# Reshaping a nanobody against an OmpR/PhoB-type domain

The starting nanobody sits across a mostly helical face of its target, an OmpR/PhoB-type domain-containing protein from Actinomycetota. All structures and binding effects here are computed estimates that only experiments could confirm.

Target sequence: MESASTPPAQWPTLSQTDCGVLRVLLSQHGRIISRDTIQRMAGLDSVSTRRVDAAIVVLRRILGADAVTTVRRRGWMLADDAVPATEELLAHQIETVK

Starting nanobody: QVQLVESGGGLVQAGGSLRLSCAASGSIFNVLGMGWYRQAPGKERELVAAIYGVSLIKYADSVKGRFTISRDNAKNTVYLQMNSLKPEDTAVYYCNFVLDTGGSEGFSFENYWGKGTPVTVSS

Folding the sequences together gives this model.
Amino acid sequence: MESASTPPAQWPTLSQTDCGVLRVLLSQHGRIISRDTIQRMAGLDSVSTRRVDAAIVVLRRILGADAVTTVRRRGWMLADDAVPATEELLAHQIETVK
Amino acid sequence: QVQLVESGGGLVQAGGSLRLSCAASGSIFNVLGMGWYRQAPGKERELVAAIYGVSLIKYADSVKGRFTISRDNAKNTVYLQMNSLKPEDTAVYYCNFVLDTGGSEGFSFENYWGKGTPVTVSS
């Protein structure tokens, strides 16, 4: 749950690629997801796998360093306590484009 | 193709209750959000309530505590329970579904809207 004591600054607008990675991490929250699986599920097969790594950097900057856990040689996992903020961030992308 | 069918609107006295339903049919896959918006004559359409993702629920301040949004994912249906209705709730209520359209370019989505169901609250 987002903290009620701190009104958020407006969430940033994410690129389609970064938002794709966000959506995959949210849909798989609590699971370690490999780089290749994220790339495939986010529809990024036509770009470098390093685009996934770049998206993780952006998402950590927005959601906090602890929001996305790196599991060496296996991939990444969205932390359970980051789920509420991640949902808000995704909802913002949807609402802004409406 | 996706079709949304609203039901449950009508005329009710102030203090009364109505339950709106909206069933989505067609190629329903990867629902990102569901919600209810309303538009009174001469006013802009406004959010009433929405569900995004796993559990995020949003309400307009004017309906908090009186309206409850819920869903049945197996039926691709969203509901709006409206209690303690007031004349100022009079509007056409529209359901909205937001579907992930995927593709090879990261993230894309589409909004689908119902045709609307009128709600009139008399004093």

Numbering is sequential along each chain, with no antibody scheme applied. In the binder's CDR2 loop, Tyr52 lies against the target's Ala91, Ile94 and Glu95, while Lys58 forms salt bridges with target Glu88 and Glu95. In CDR3, Phe107 nestles among the target's Cys19, Arg23 and Leu90, and Asp100 pairs with that arginine. Swaps always refer to the binder, and each variant is built on the running best.

## Glu105 to Gly and Phe109 to Trp

According to the prediction, Glu105 to Gly with Phe109 to Trp leaves the binder about as good at holding the target. Position 105 bonds to target Gly43 through its backbone, which glycine preserves. Trp109 keeps target Ile94 and trades Val97 for Gln93. Binder Tyr52 loses its hydrogen bond to target Glu95 at no evident net cost.

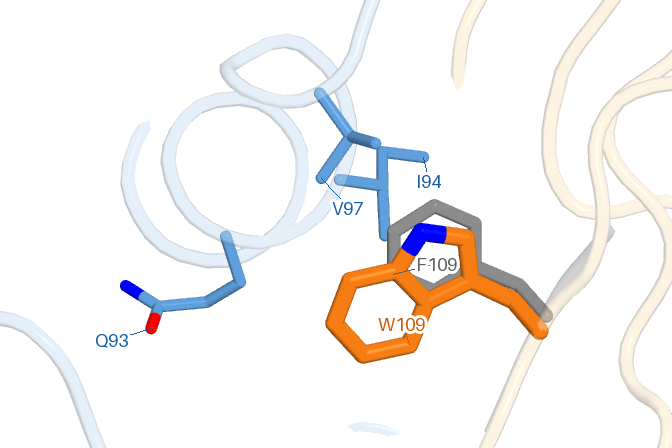
Phe109 to Trp beside target Gln93, Ile94 and Val97, with the old side chain gray, the new one orange and target residues blue. The close-ups each come from a single predicted structure, whose polar contacts are dashed; a bond that most other predictions lack is treated as absent in the text.

## Tyr52 to Leu

When it comes to Tyr52 to Leu, predicted binding gets worse. Tyrosine reaches the target's Ala91, Ile94 and Glu95, whereas leucine keeps only Ala91. Binder Phe107 also slips off target Leu90. The shorter side chain probably leaves this greasy patch poorly covered.

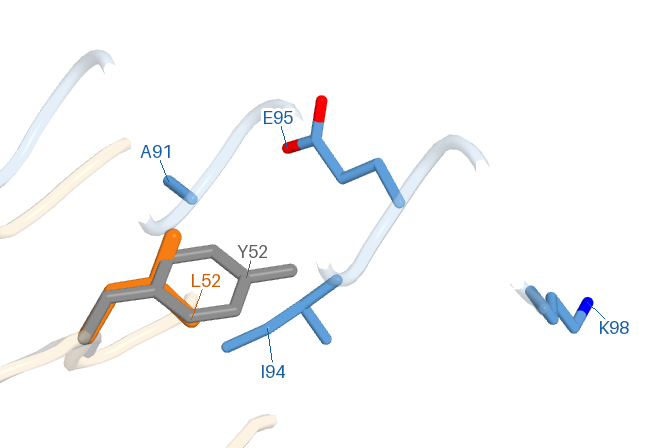
Tyr52 to Leu near target Ala91, Ile94 and Glu95.

## Tyr52 to Trp and Leu56 to Lys

Carrying Tyr52 to Trp and Leu56 to Lys, the binder is expected to attach far less firmly. Leu56 normally rests against the target's Glu87 and Glu88, so lysine might seem a natural partner. The modelled placement is too uncertain to show which swap does the harm.

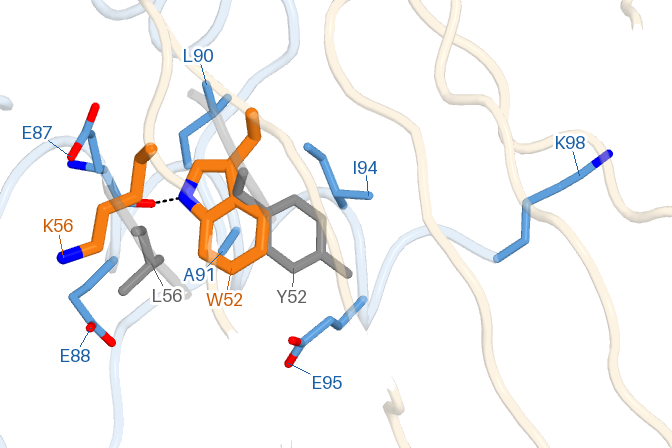
Tyr52 to Trp and Leu56 to Lys near target Glu87, Glu88 and Ile94.

## Tyr52 to Asn, Lys58 to Trp and Phe109 to Met

With Tyr52 to Asn, Lys58 to Trp and Phe109 to Met, the binder is predicted to bind far worse than the running best. No reliable arrangement emerges. The swaps remove both rings beside target Ile94 and the charge that pairs with target Glu88 and Glu95, and any of these losses could matter.

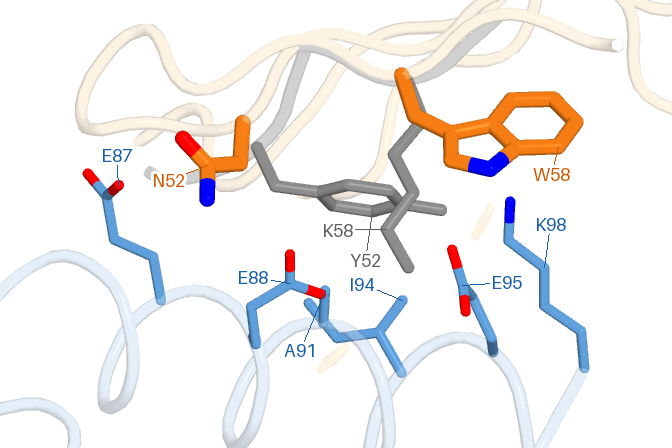
Tyr52 to Asn and Lys58 to Trp, laid onto the earlier pose, near target Glu88, Ile94 and Glu95.

## Tyr52 to Leu, Ser104 to Lys and Gly106 to Ser

Within the binder, Tyr52 to Leu, Ser104 to Lys and Gly106 to Ser together sharply decrease predicted affinity. The drop exceeds that of Leu52 alone, implicating the CDR3 swaps. Gly106 bonds backbone to backbone with target Ala42 and may need glycine's flexibility, though no dependable structure confirms this.

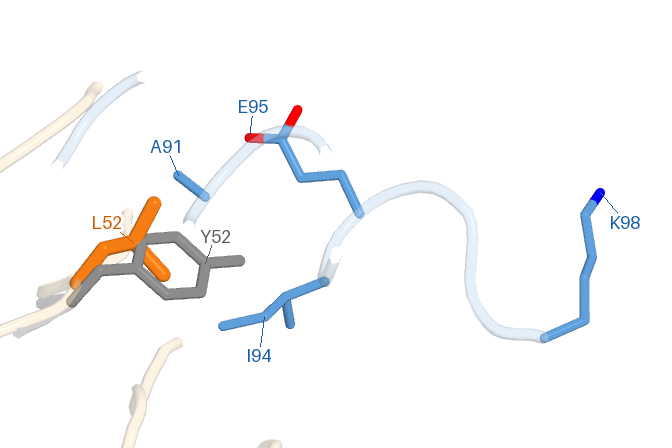
Tyr52 to Leu beside target Ala91, Ile94 and Glu95.

## Tyr52 to Phe and Asp100 to Trp

The prediction has Tyr52 to Phe with Asp100 to Trp making the binder worse at holding the target. Phenylalanine lacks the hydroxyl that bonds to target Glu95, and tryptophan cannot form a salt bridge with target Arg23. How this variant docks is unclear, so the cause stays open.

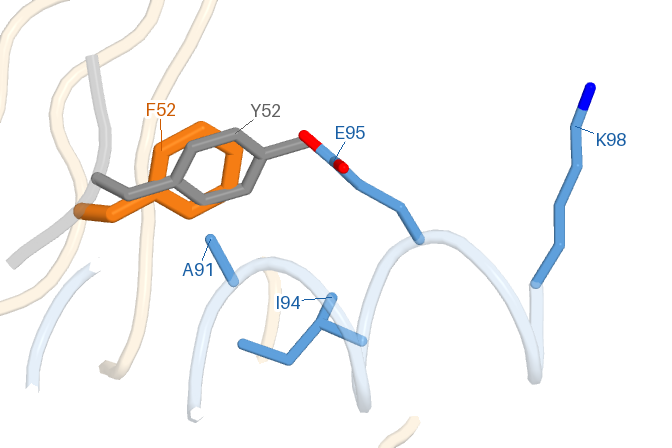
Tyr52 to Phe near target Ala91, Ile94 and Glu95.

## Tyr52 to Trp and Gly106 to Tyr

For Tyr52 to Trp with Gly106 to Tyr, computed binding gets much worse. Both swaps add bulk, one beside target Ala91 and the other beside target Ala42. Crowding is plausible, but there is no trustworthy structure to check.

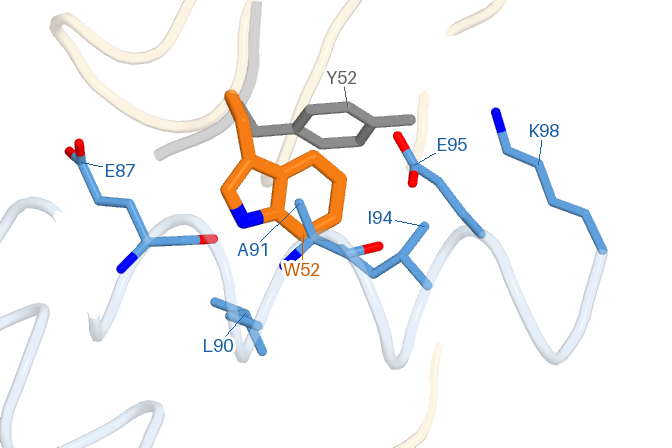
Tyr52 to Trp, laid onto the earlier pose, near target Leu90, Ala91 and Ile94.

## Tyr52 to Ile and Val54 to Ile

Carrying Tyr52 to Ile and Val54 to Ile, the binder is predicted to attach with about equal firmness. Ile52 gives up target Glu95 but covers Leu90, Ala91 and Ile94. Ile54 keeps its backbone bond to target Glu87 and newly reaches Leu26 and His29. These gains may offset several lost CDR3 contacts. The starting design remains the running best.

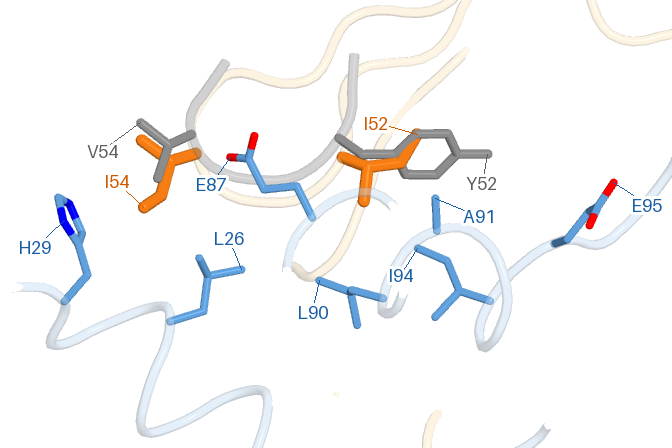
Tyr52 to Ile and Val54 to Ile among target Leu26, His29, Leu90 and Ile94.

## Gly53 to Phe, Asn96 to Ile and Phe109 to Tyr

With Gly53 to Phe, Asn96 to Ile and Phe109 to Tyr, the binder is expected to bind far better than the running best. Gly53 only grazes target Glu87, whereas Phe53 fills the space among the target's Leu26, Glu87, Leu90, Ala91 and Ile94. Ile96 gives up a hydrogen bond to target Lys98, and Tyr109 stays on target Ile94.

Burying a ring in that largely hydrophobic hollow is the likeliest explanation, although no variant isolates it. All three swaps are carried forward.

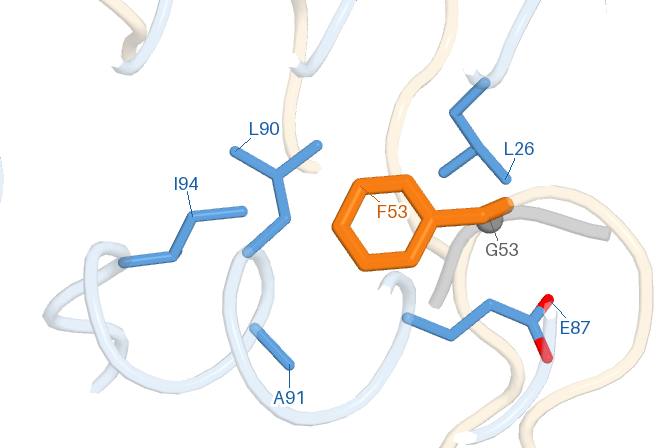
Gly53 to Phe among target Leu26, Glu87, Leu90, Ala91 and Ile94.

## Ser104 to Gly

The Ser104 to Gly change leaves predicted affinity essentially unaltered. Either residue merely brushes target Gly43, suggesting that the serine side chain contributes little. Serine stays.

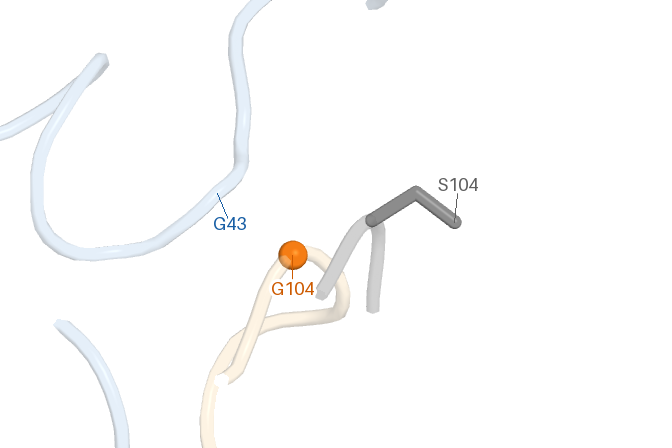
Ser104 to Gly beside target Gly43.

## Leu56 to Phe

According to the prediction, Leu56 to Phe makes the binder worse at holding the target. The ring keeps the target's Glu87 and Glu88 and adds Ala91. However, binder Lys58 loses its salt bridge to Glu88, and binder Gly106 loses a bond to target Arg23. The extra bulk seems to cost more in polar pairing than it earns in packing.

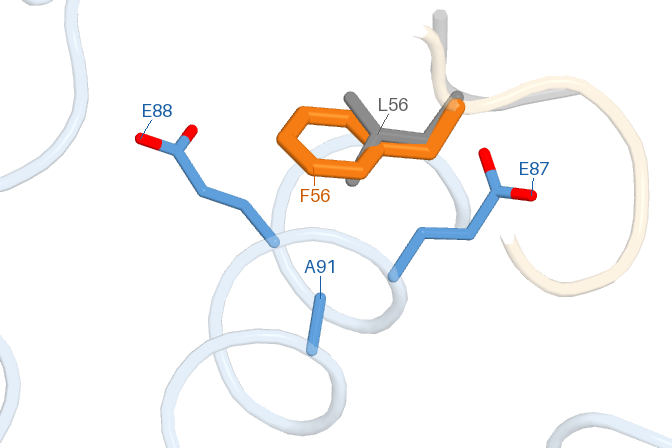
Leu56 to Phe beside target Glu87, Glu88 and Ala91.

## Leu56 to Tyr, Val98 to Ile and Asp100 to Lys

As for Leu56 to Tyr, Val98 to Ile and Asp100 to Lys, modelled binding gets worse. With another ring at 56, binder Lys58 again parts from target Glu88. Ile98 touches target Ile94 just as valine does. Lys100 replaces a salt bridge with a like charge beside target Arg23, probably adding repulsion.

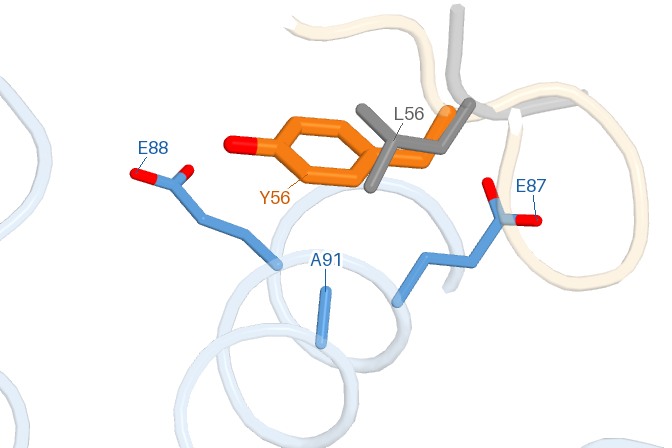
Leu56 to Tyr beside target Glu87, Glu88 and Ala91.

## Tyr52 to Asn and Phe53 to Arg

Carrying Tyr52 to Asn and Phe53 to Arg, the binder is expected to attach much less firmly. Its position becomes uncertain. Both swaps put polar groups where rings meet target Ala91, and arginine presumably suits the hollow by target Leu26 and Leu90 poorly.

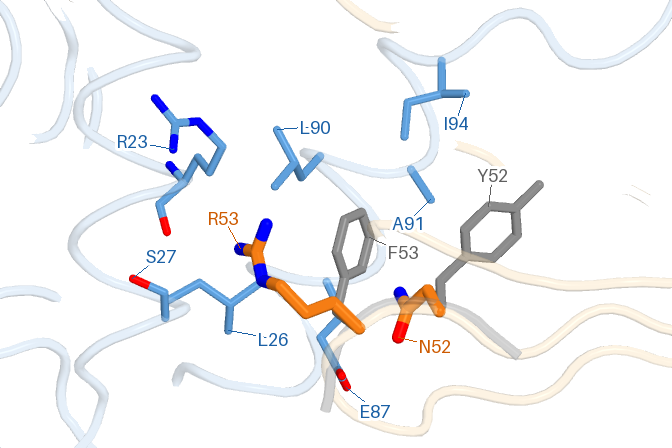
Tyr52 to Asn and Phe53 to Arg, laid onto the earlier pose, near target Leu26, Leu90 and Ala91.

## Val54 to Ile and Glu105 to Leu

With Val54 to Ile and Glu105 to Leu, the binder is predicted to bind better than the running best. Isoleucine again extends to the target's Leu26 and His29, plausibly widening the buried patch beside binder Phe53. Leu105 skims more of the target loop around Gly43 than glutamate does. Their shares cannot be separated, and both are kept.

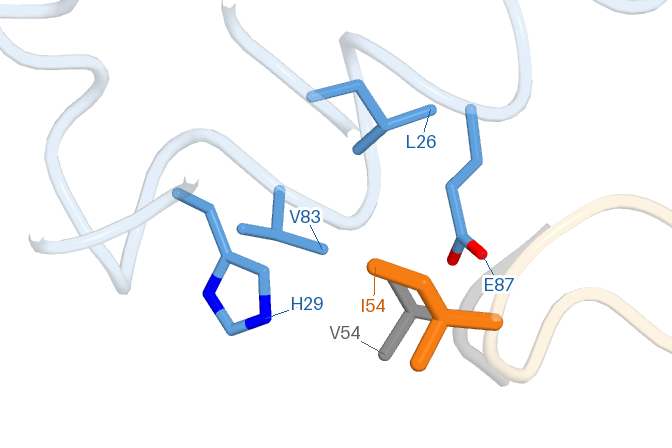
Val54 to Ile among target Leu26, His29, Val83 and Glu87.

## Leu32 to Gln

In CDR1, the Leu32 to Gln change greatly decreases computed affinity. Leucine makes only glancing contact with target Arg23, and glutamine makes no lasting contact. Yet binder Phe107 loses its bonds to target Gln16 and its contact with Arg23. Leu32 may therefore support CDR3 from behind.

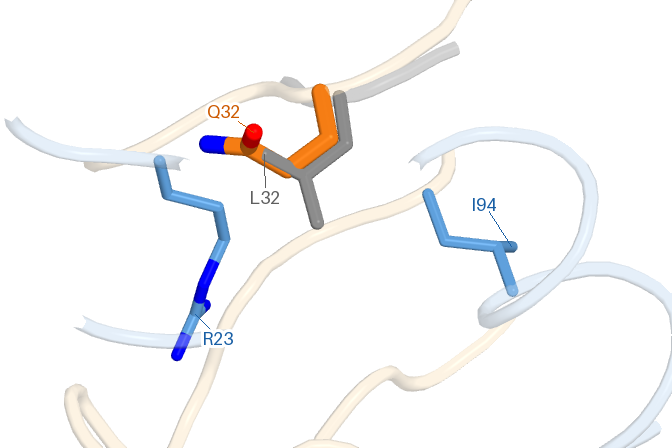
Leu32 to Gln near target Arg23 and Ile94.

## Ser104 to Leu and Tyr109 to Arg

By the prediction, Ser104 to Leu with Tyr109 to Arg makes the binder worse at holding the target. Leu104 stays peripheral. Arg109 still meets target Ile94 but lacks the hydrogen bonds tyrosine now makes to the backbone of target Gln93 and Glu95. Binder Gly106 and Phe107 also lose backbone bonds, suggesting a loosened loop.

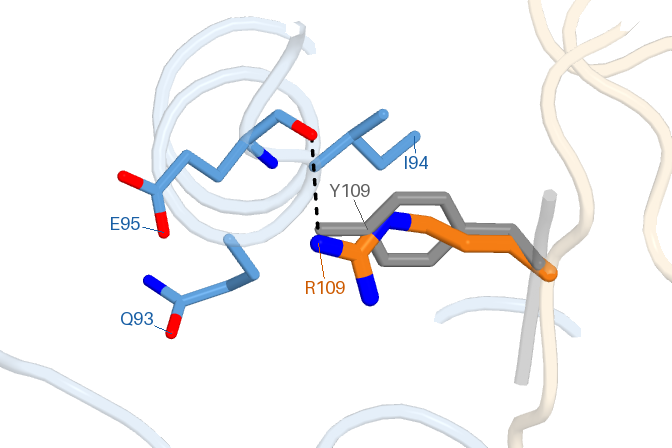
Tyr109 to Arg beside target Gln93, Ile94 and Glu95.

## Leu56 to Pro and Phe107 to Tyr

When it comes to Leu56 to Pro with Phe107 to Tyr, predicted binding gets far worse. No convincing complex results. Proline lacks a backbone NH and may break the bond to target Glu87, while tyrosine may force a hydroxyl into the snug site by target Cys19.

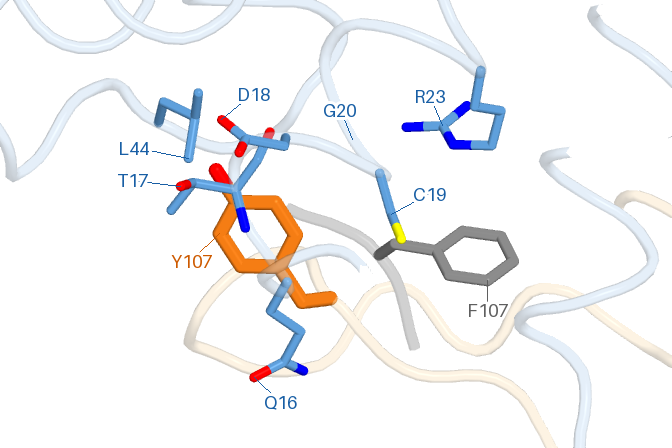
Phe107 to Tyr, laid onto the earlier pose, near target Gln16, Cys19, Gly20 and Arg23.

## Tyr52 to Leu with Phe53 in place

Carrying Tyr52 to Leu, the binder is now expected to attach more firmly. Position 52 leaves the target's Ala91 and Ile94 for Val97. New hydrogen bonds link binder Tyr37 and Asn111 to target Thr96, and binder Lys58 to the backbone of target Val97.

The same swap was unfavorable in the starting design. With Phe53 now covering Ala91 and Ile94, a smaller residue at 52 may be free to make room for the target's tail. The swap is kept.

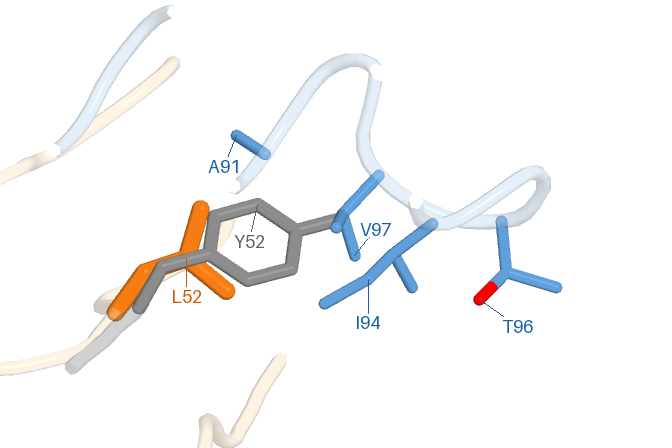
Tyr52 to Leu near target Ala91, Ile94, Thr96 and Val97.

## What this target wants from a binder

The best design overall carries Leu52, Phe53, Ile54, Ile96, Leu105 and Tyr109. It is predicted to bind far better than the start, with a confidently modelled interface.

Final nanobody: QVQLVESGGGLVQAGGSLRLSCAASGSIFNVLGMGWYRQAPGKERELVAAILFISLIKYADSVKGRFTISRDNAKNTVYLQMNSLKPEDTAVYYCIFVLDTGGSLGFSYENYWGKGTPVTVSS

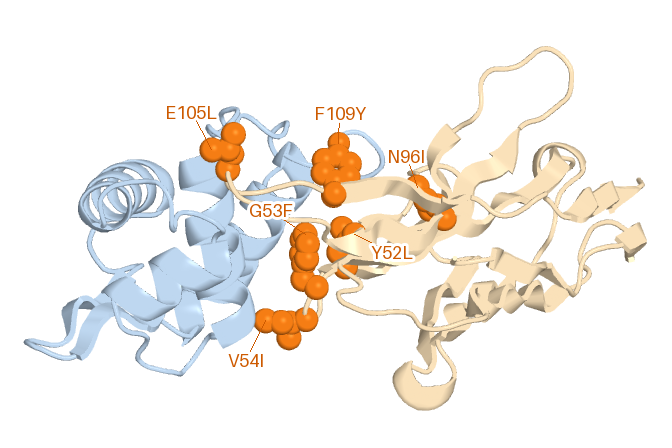
The final complex, with the target pale blue, the binder pale orange and side chains that differ from the start as orange spheres.

The predictions favor a hydrophobic center, with binder Phe53 and Phe107 both meeting the target's Leu90 and Ile94, and Ile54 extending toward target Leu26 and His29. Leucine is favored at 52 only in the later design, where Phe53 is present. Around this center, the preferred designs pair binder Asp100 with target Arg23 and binder Lys58 with target Glu88, while Tyr109 bonds to the target's backbone. Binder Leu32 appears to need its nonpolar side chain despite little direct contact.

The predictions disfavor rings at binder position 56 and glutamine at 32. Less certainly, since these swaps come in combinations, they warn against tryptophan or asparagine at 52, positive charge at 53, 100 or 109, proline at 56, a hydroxyl on Phe107, and replacing Gly106.